The target is thioredoxin domain-containing protein 17.

Target sequence: MAHYEEVNVRGYDEFCQAVSERKGKDIFAYFSGDKDASGKSWCPDCVTAEPIVRGQMSHLPEGSVFIYCQVGERAYWKDSTNAFKKTLKLSGVPTLLRYGTPQKLVEEECFKADLVRMMFTED

Starting nanobody, numbered sequentially along its chain: QVQLQESGGGLVQPGGSLRLSCAASGSDLSGSNMGWYRQAPGKQREPVAISSSDGIPFYAEPVKGRFTISRDNAQNKVYLQMNSLKPEDTAVYYCWLWEGGSKKESWGQGTQVTVSS

Backbone model:
């Protein structure tokens, strides 16, 4: 059984704190538009991608970290000066990336379970 | 319509090498995911090597360190350099393209790779 830590954060500052507390670990981060009170994201692609990404999490490396990050409200995300776009250079949501590497899957790329699994198993 | 044409398959001895090529036509493929799947007899088609939309390579575990994917966006081609081939690499290899924006998957006809002494 693969043992990984799941961390749920919202906003850029919480994301950065979670990363800083886990230096030296394999960190995979999933960025999604905020969920409403019913648990549904404002981002339709994020709603589609999440079960696909979660379906592959058994392939995460032993001792790795999975950070689930809500990026904020739709209006915040559409502001091109938001910290995720400026500092992390995110171009869209959802994004699944391996932190500290160039490996990432953006938007509809997250719909392909084979790509997600390869991301989790690629070293 | 995107069309994919593979070449470079064949019979090779264990430990040998082959280079597969896939030419894509019908659109500008910069920004698309391209790569290779394979299917051995009686098995499901599985991903082998994929170059993401940003050109970042991903490899299936059994081929890491032995296979190298590359792409030439100017010629709309993707290549698979296959080194240190093993009998278990025997399969039909398919060129694959994923156009994320249109959510369209395209496949080549396949090329047979046989690794046998």
């Amino acid at each position: 059984m693969a043992h990984y830590e799941e961390v749920n954060v919202r906003g850029y500052d919480e994301f950065c704190q979670a990363v800083s507390e886990r230096k030296g670990k394999d960190i995979f981060a999933y960025f999604s538009g905020d969920k409403d009170a019913s648990g549904k994201s404002w981002c339709p692609d994020c709603v589609t991608a999440e079960p696909i990404v979660r379906g592959q999490m058994s392939h995460l490396p032993e001792g790795s970290v999975f950070i689930y990050c809500q990026v904020g409200e739709r209006a915040y995300w559409k502001d091109s000066t938001n910290a995720f776009k400026k500092t992390l250079k995110l171009s869209g949501v959802p994004t699944l990336l391996r932190y500290g590497t160039p490996q990432k899957l953006v938007e509809e790329e997250c719909f392909k379970a084979d790509l997600v699994r390869m991301m989790f198993t690629e070293d | 319509q995107v069309q994919l044409q593979e070449s470079g398959g064949g019979l090779v001895q264990p430990g040998g090498s082959l280079r597969l090529s896939c030419a894509a036509s019908g659109s500008d493929l910069s920004g698309s995911n391209m790569g290779w799947y394979r299917q051995a007899p009686g098995k499901q088609r599985e991903p082998v090597a994929i170059s993401s939309s940003d050109g970042i390579p991903f490899y299936a575990e059994p081929v890491k360190g032995r296979f190298t994917i590359s792409r030439d966006n100017a010629q709309n081609k993707v290549y698979l350099q296959m080194n240190s081939l093993k009998p278990e690499d025997t399969a039909v290899y398919y060129c694959w393209l994923w156009e994320g924006g249109s959510k369209k998957e395209s496949w080549g006809q396949g090329t047979q790779v046989t690794v046998s002494s």

Every structure and binding outcome described here is a computational prediction, not a measurement.

Problem: The starting nanobody is the first template. What does S53A, in CDR2, do to it?

Solution: The mutant is a poorer predicted binder, and the template stays. Binder S53 hydrogen-bonds to target E109, and alanine has no hydroxyl to offer. That loss may matter in this template, but the mutant cannot be placed reliably on the target, so its contacts are unknown.

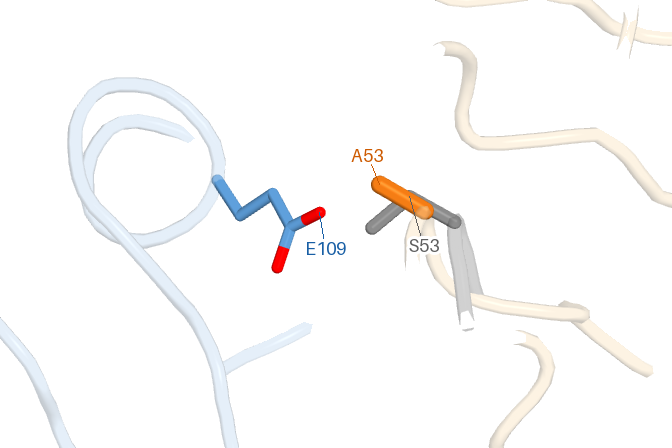
S53A beside target E109, with the old side chain gray, the new one orange and target residues blue. Only one of the repeated predictions is pictured each time, with dashes for its possible hydrogen bonds; only those that persist from model to model count as bonds in the text.

Problem: How does the CDR2 mutation F58L fare?

Solution: It gives a poorer predicted binder and is dropped. Binder F58 lies against target Q103, L105, M118 and M119, a largely nonpolar patch. The smaller leucine may cover less of it, although the modelled complex is too uncertain to show this.

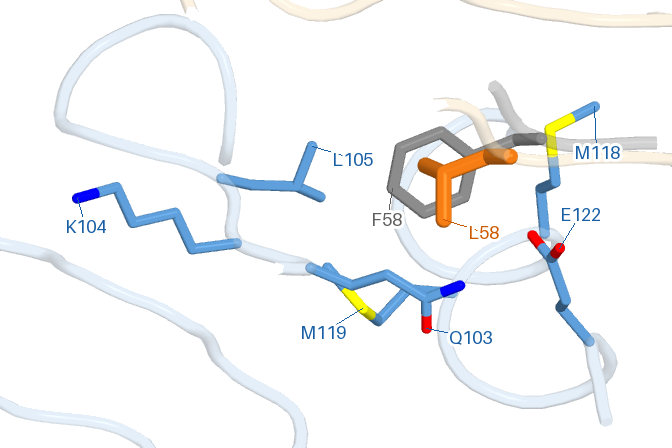
F58L with target Q103, L105, M118 and M119.

Problem: What happens when E105D shortens an acidic side chain in CDR3?

Solution: The result is a poorer predicted binder, so glutamate stays. Binder E105 forms a salt bridge with target K112. Aspartate keeps the charge with less reach, but no dependable binding arrangement emerges, leaving the cause open.

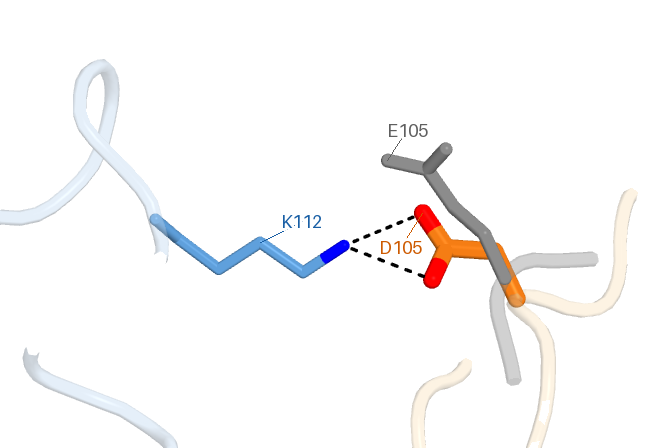
E105D beside target K112.

Problem: S52T adds a methyl group in CDR2. What is its effect?

Solution: This mutant is a far better predicted binder and becomes the template. Binder S52 has no consistent contact with the target, whereas T52 rests against target E109. Binder I56 also gains contact with target K104. Threonine keeps the hydroxyl, and its branch plausibly fills space beside E109 and steadies the loop.

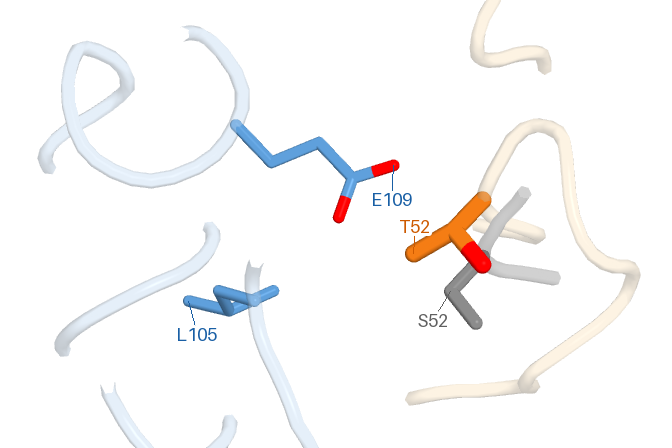
S52T with target L105 and E109.

Problem: With T52 in place, how does W98F in CDR3 compare?

Solution: It is a poorer predicted binder, and the template keeps tryptophan. Binder W98 leans on target K112, while F98 touches both K112 and E108. Binder S53 gains a backbone hydrogen bond to target E109, and binder D54 a salt bridge to target K104. These added contacts do not explain the decline.

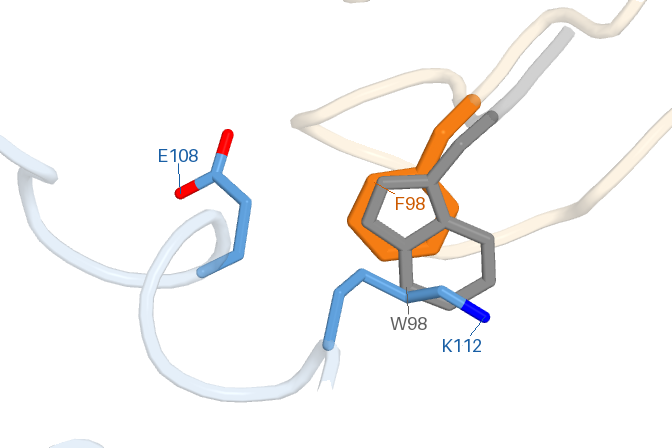
W98F with target E108 and K112.

Problem: What comes of placing a positive charge in CDR3 with G100K?

Solution: A better predicted binder results, and K100 joins the template. Like the glycine it replaces, the lysine only grazes target E108, so direct contacts do not account for the gain. Its charge may suit the acidic stretch formed by target E107, E108 and E109.

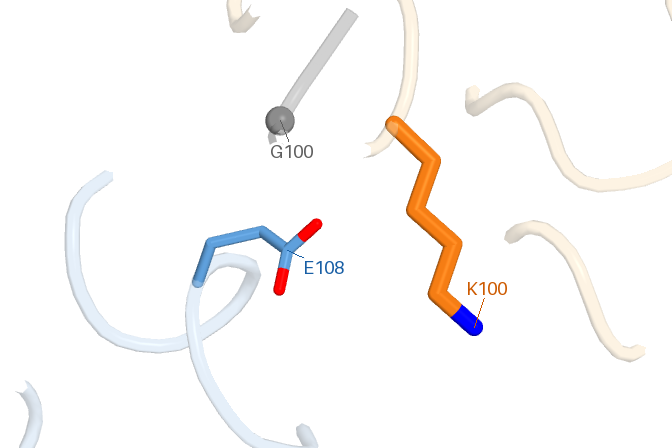
G100K beside target E108.

Problem: How does the template respond to N33V in CDR1?

Solution: The mutant is a better predicted binder and is carried forward. Binder N33 only brushes target E109, but V33 sits against it. E109 also gains a backbone hydrogen bond from binder S53 and a salt bridge with binder K100, while binder K64 loses its hydrogen bond to the backbone of target T121. Valine may suit the nonpolar stem of the glutamate, leaving its charged tip to polar partners.

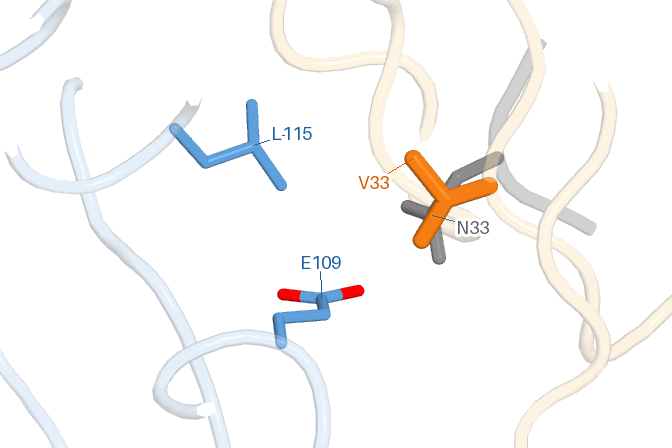
N33V with target E109 and L115.

Problem: What does E105D do in a template carrying N33V+S52T+G100K?

Solution: Predicted binding is about the same, and the template stays. Either acid forms the salt bridge with target K112, and binder K103 gains one with target E108. The earlier penalty is absent, perhaps because the rest of the interface is now better supported.

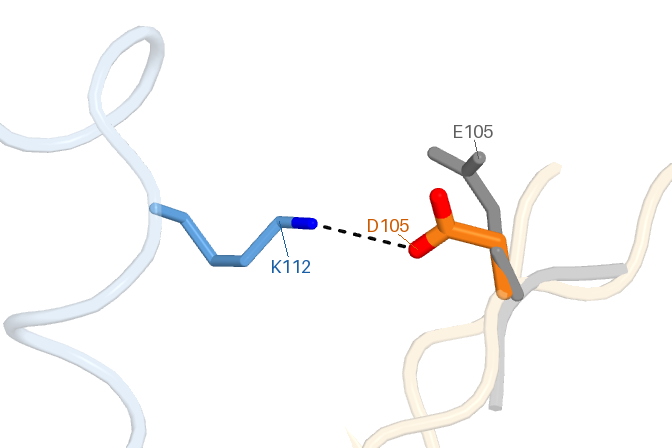
E105D with target K112.

Problem: I50E puts an acid in CDR2. How does it fare?

Solution: This is a far poorer predicted binder, and isoleucine stays. Binder I50 nestles against target L115 and M118. Glutamate still touches both, but brings a negative charge close to target D114, which loses packing with binder framework residues Y37 and P47. Binder V33 also shifts from target E109 to L115. Repulsion and the cost of burying a charge are likely causes.

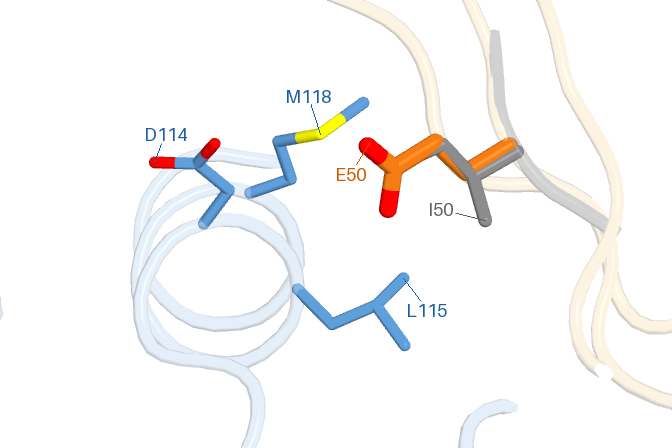
I50E with target D114, L115 and M118.

Problem: What is the effect of F58D in CDR2?

Solution: The mutant is a far poorer predicted binder and is set aside. In this template, binder F58 spans target Q103, L105, L115, M118 and M119, whereas aspartate reaches only Q103 and M118. Nearby, binder I56 moves from target K104 to P102 and Q103, binder P57 gains a backbone hydrogen bond to target Q103, and binder Y59 loses its own to target E122. A short, charged side chain is probably a poor cover for this hydrophobic patch.

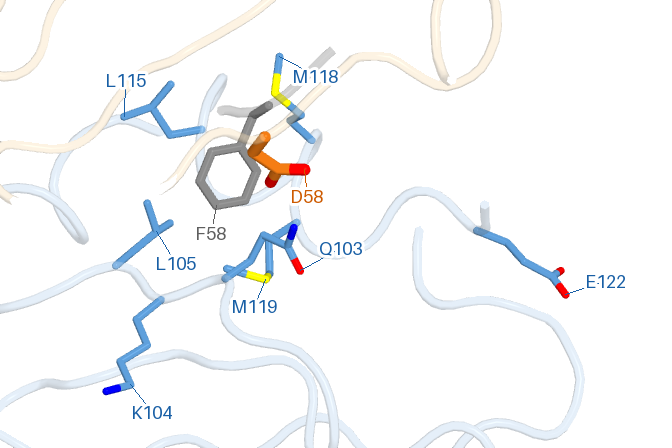
F58D with target Q103, L105, L115, M118 and M119.

Problem: How does the CDR3 pair K100W+K103M compare with the template?

Solution: It makes a poorer predicted binder, so both lysines remain. Binder K100 contacts target E108 and E109, with a salt bridge to E109. W100 lies against target E107 and E108 without that bridge. Binder M103 touches target F111 as the lysine does, and binder G101 gains a backbone hydrogen bond to target E108. Removing positive charges near an acidic stretch may be the cost, but neither mutation is tested alone.

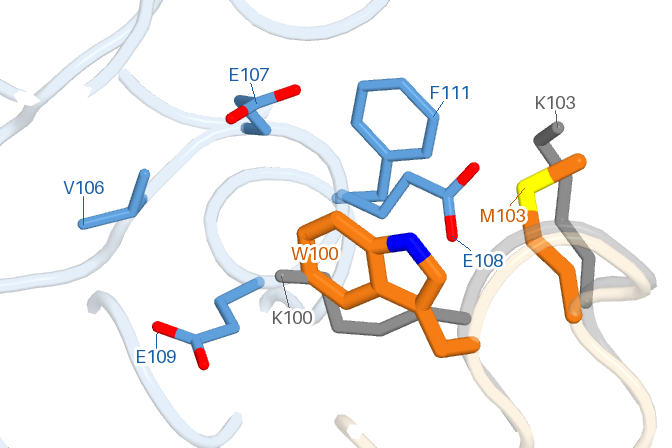
K100W+K103M with target E107, E108, E109 and F111.

Problem: What happens when S53A+W98F changes CDR2 and CDR3 together?

Solution: The pair yields a better predicted binder and becomes the template. Binder A53 gives up the side-chain hydrogen bond to target E109 but keeps the backbone one. Binder F98 touches target E108 as well as K112, the partner of W98. Binder K100 gains a hydrogen bond to the backbone of target V106 and a salt bridge with target E107, and the backbone of binder G101 bonds to target E108. Each mutation is unfavorable alone in an earlier template, so the gain may come from their pairing or from the changed surroundings.

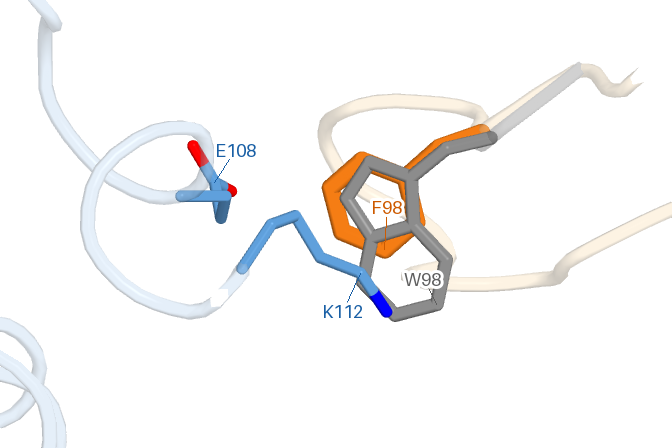
W98F with target E108 and K112.

Problem: How does this template take F58L+E105D, in CDR2 and CDR3?

Solution: The mutant is a comparable predicted binder and is not adopted. Binder L58 keeps target Q103, M118 and M119 but lets go of L105 and L115, while binder D105 still pairs with target K112. The salt bridge from binder K100 to target E109 and the bond from binder G101 to target E108 disappear. Unlike aspartate, leucine at binder position 58 may preserve enough nonpolar cover here.

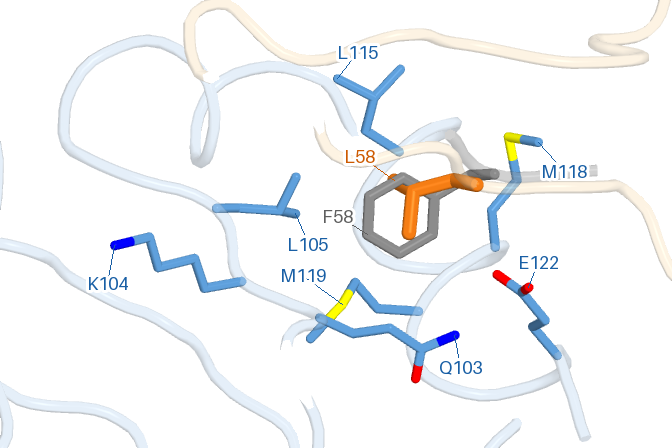
F58L with target Q103, L105, L115, M118 and M119.

Problem: I50W brings an aromatic side chain into CDR2. What follows?

Solution: A far poorer predicted binder follows, and the template is unchanged. Tryptophan keeps isoleucine's contacts with target L115 and M118 and adds D114, while binder V33 gains target L115. The contacts alone do not explain the drop, but the large ring may crowd a site sized for something slimmer.

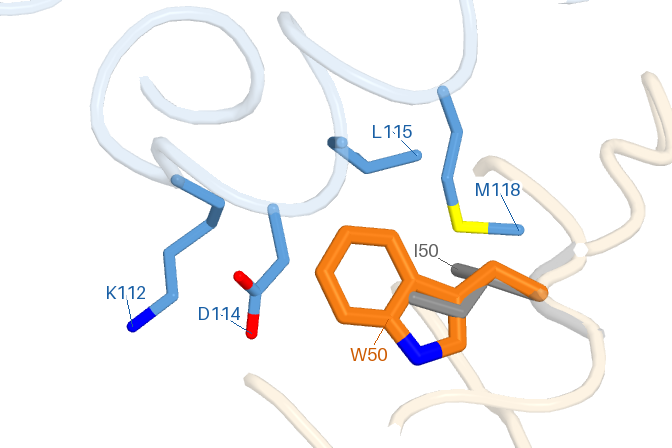
I50W with target D114, L115 and M118.

Problem: What does adding a hydroxyl through F98Y do in CDR3?

Solution: The mutant is neither a better nor a poorer predicted binder, so F98 stays. Tyrosine preserves the ring's contacts with target E108 and K112 and adds a hydrogen bond to the E108 backbone. Meanwhile, binder F58 loses target L115, and binder K100 its salt bridge with target E109. The gain and losses may cancel.

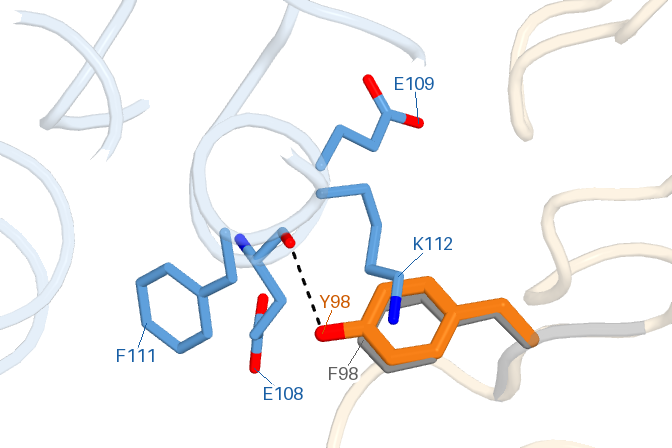
F98Y with target E108, E109 and K112.

Problem: How does F98D fare at the same position?

Solution: It is a poorer predicted binder and is dropped. Aspartate stays against target K112 and forms a salt bridge with it, but lacks the ring's contact with target E108. Binder W96 loses target K112, and binder K100 loses its bonds to target V106 and E107. The ring may help organize CDR3 in a way that a new charge pair cannot replace.

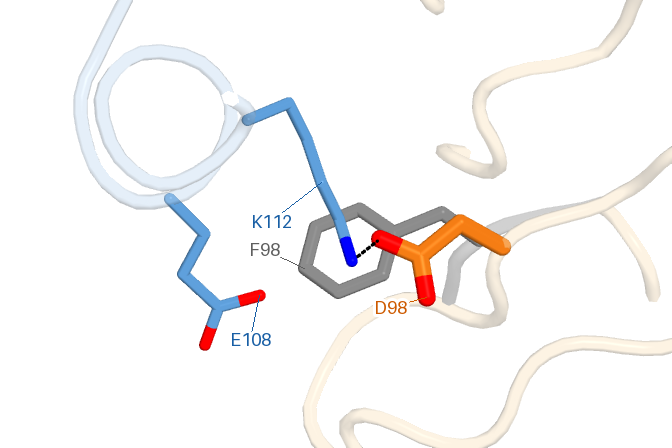
F98D with target E108 and K112.

Problem: What does I50M change in CDR2?

Solution: Predicted binding stays about level, and the template keeps isoleucine. Methionine meets target L115 and M118 just as isoleucine does. Set beside glutamate and tryptophan, it suggests that this site suits a nonpolar side chain of moderate size, branched or not.

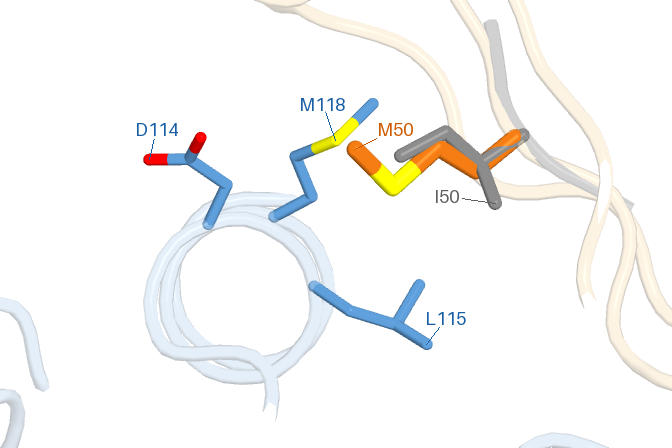
I50M with target D114, L115 and M118.

Problem: F98R places a positive charge in CDR3. How does it compare?

Solution: The mutant is a poorer predicted binder, so phenylalanine remains. Arginine hydrogen-bonds to the backbone of target E108 but loses the ring's packing against E108 and K112. Binder Y37 gains a hydrogen bond to target K112, while binder K100 loses its bond to target V106 and its packing with E108 and E109. With either charge unfavorable, binder position 98 seems to rely on aromatic packing.

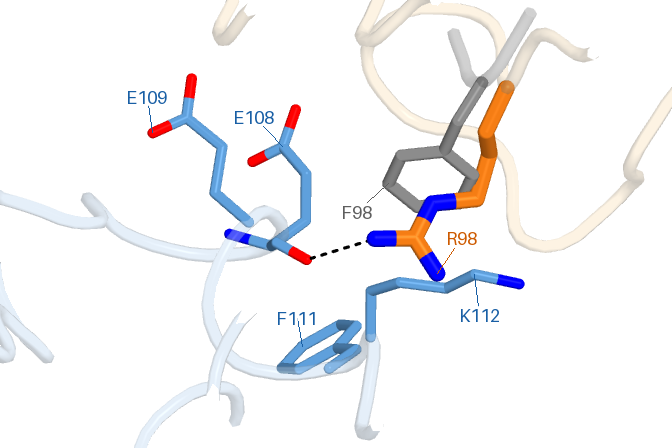
F98R with target E108, E109 and K112.

Problem: What does E105D do alone, now that the template includes S53A+W98F?

Solution: It gives a similar predicted binder, and the template stands. Aspartate forms the same salt bridge with target K112 as glutamate, so either length appears adequate in this setting.

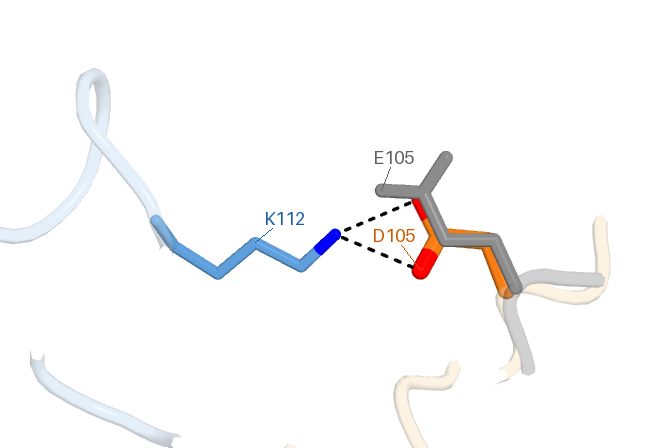
E105D next to target K112.

The best design overall carries N33V+S52T+S53A+W98F+G100K. It is a far better predicted binder than the starting nanobody, and its interface is modelled with confidence.

Final sequence: QVQLQESGGGLVQPGGSLRLSCAASGSDLSGSVMGWYRQAPGKQREPVAISTADGIPFYAEPVKGRFTISRDNAQNKVYLQMNSLKPEDTAVYYCWLFEKGSKKESWGQGTQVTVSS

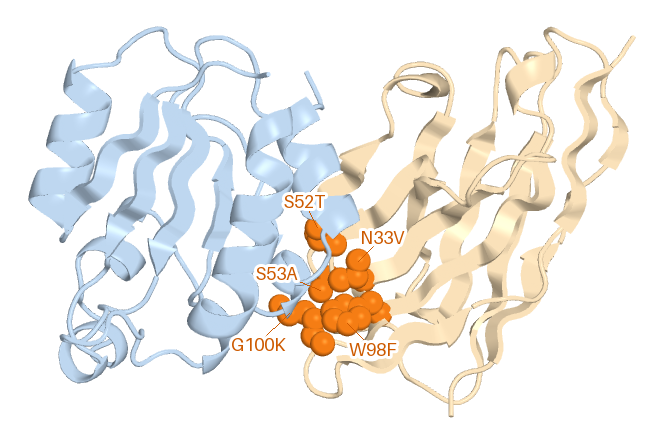
The whole final complex, with the target pale blue, the binder pale orange and side chains that differ from the start as orange spheres.

Against this target, the predictions favor close packing and positive charge around the acidic stretch from E107 to E109. Small branched side chains, binder T52 and V33, sit against target E109, and T52 brings the largest single gain. Binder K100 supplies salt bridges, while position 53 can bond through its backbone. Alanine there is favored only in the later template, together with F98.

On the hydrophobic patch of target L105, L115, M118 and M119, the predictions favor well-fitted nonpolar residues. Binder position 50 takes isoleucine or methionine, and position 58 phenylalanine, with leucine tolerated in the improved template. Acids at either position, and tryptophan at 50, are the substitutions most strongly disfavored.

Near target E108 and K112, the predictions favor an aromatic ring at binder position 98, with phenylalanine and tyrosine about equal, over a charge of either sign. An acid at binder position 105 pairs with target K112, and glutamate is the safer choice across templates. Added contacts alone do not ensure a better predicted binder, and a mutation's effect can change with the template that carries it.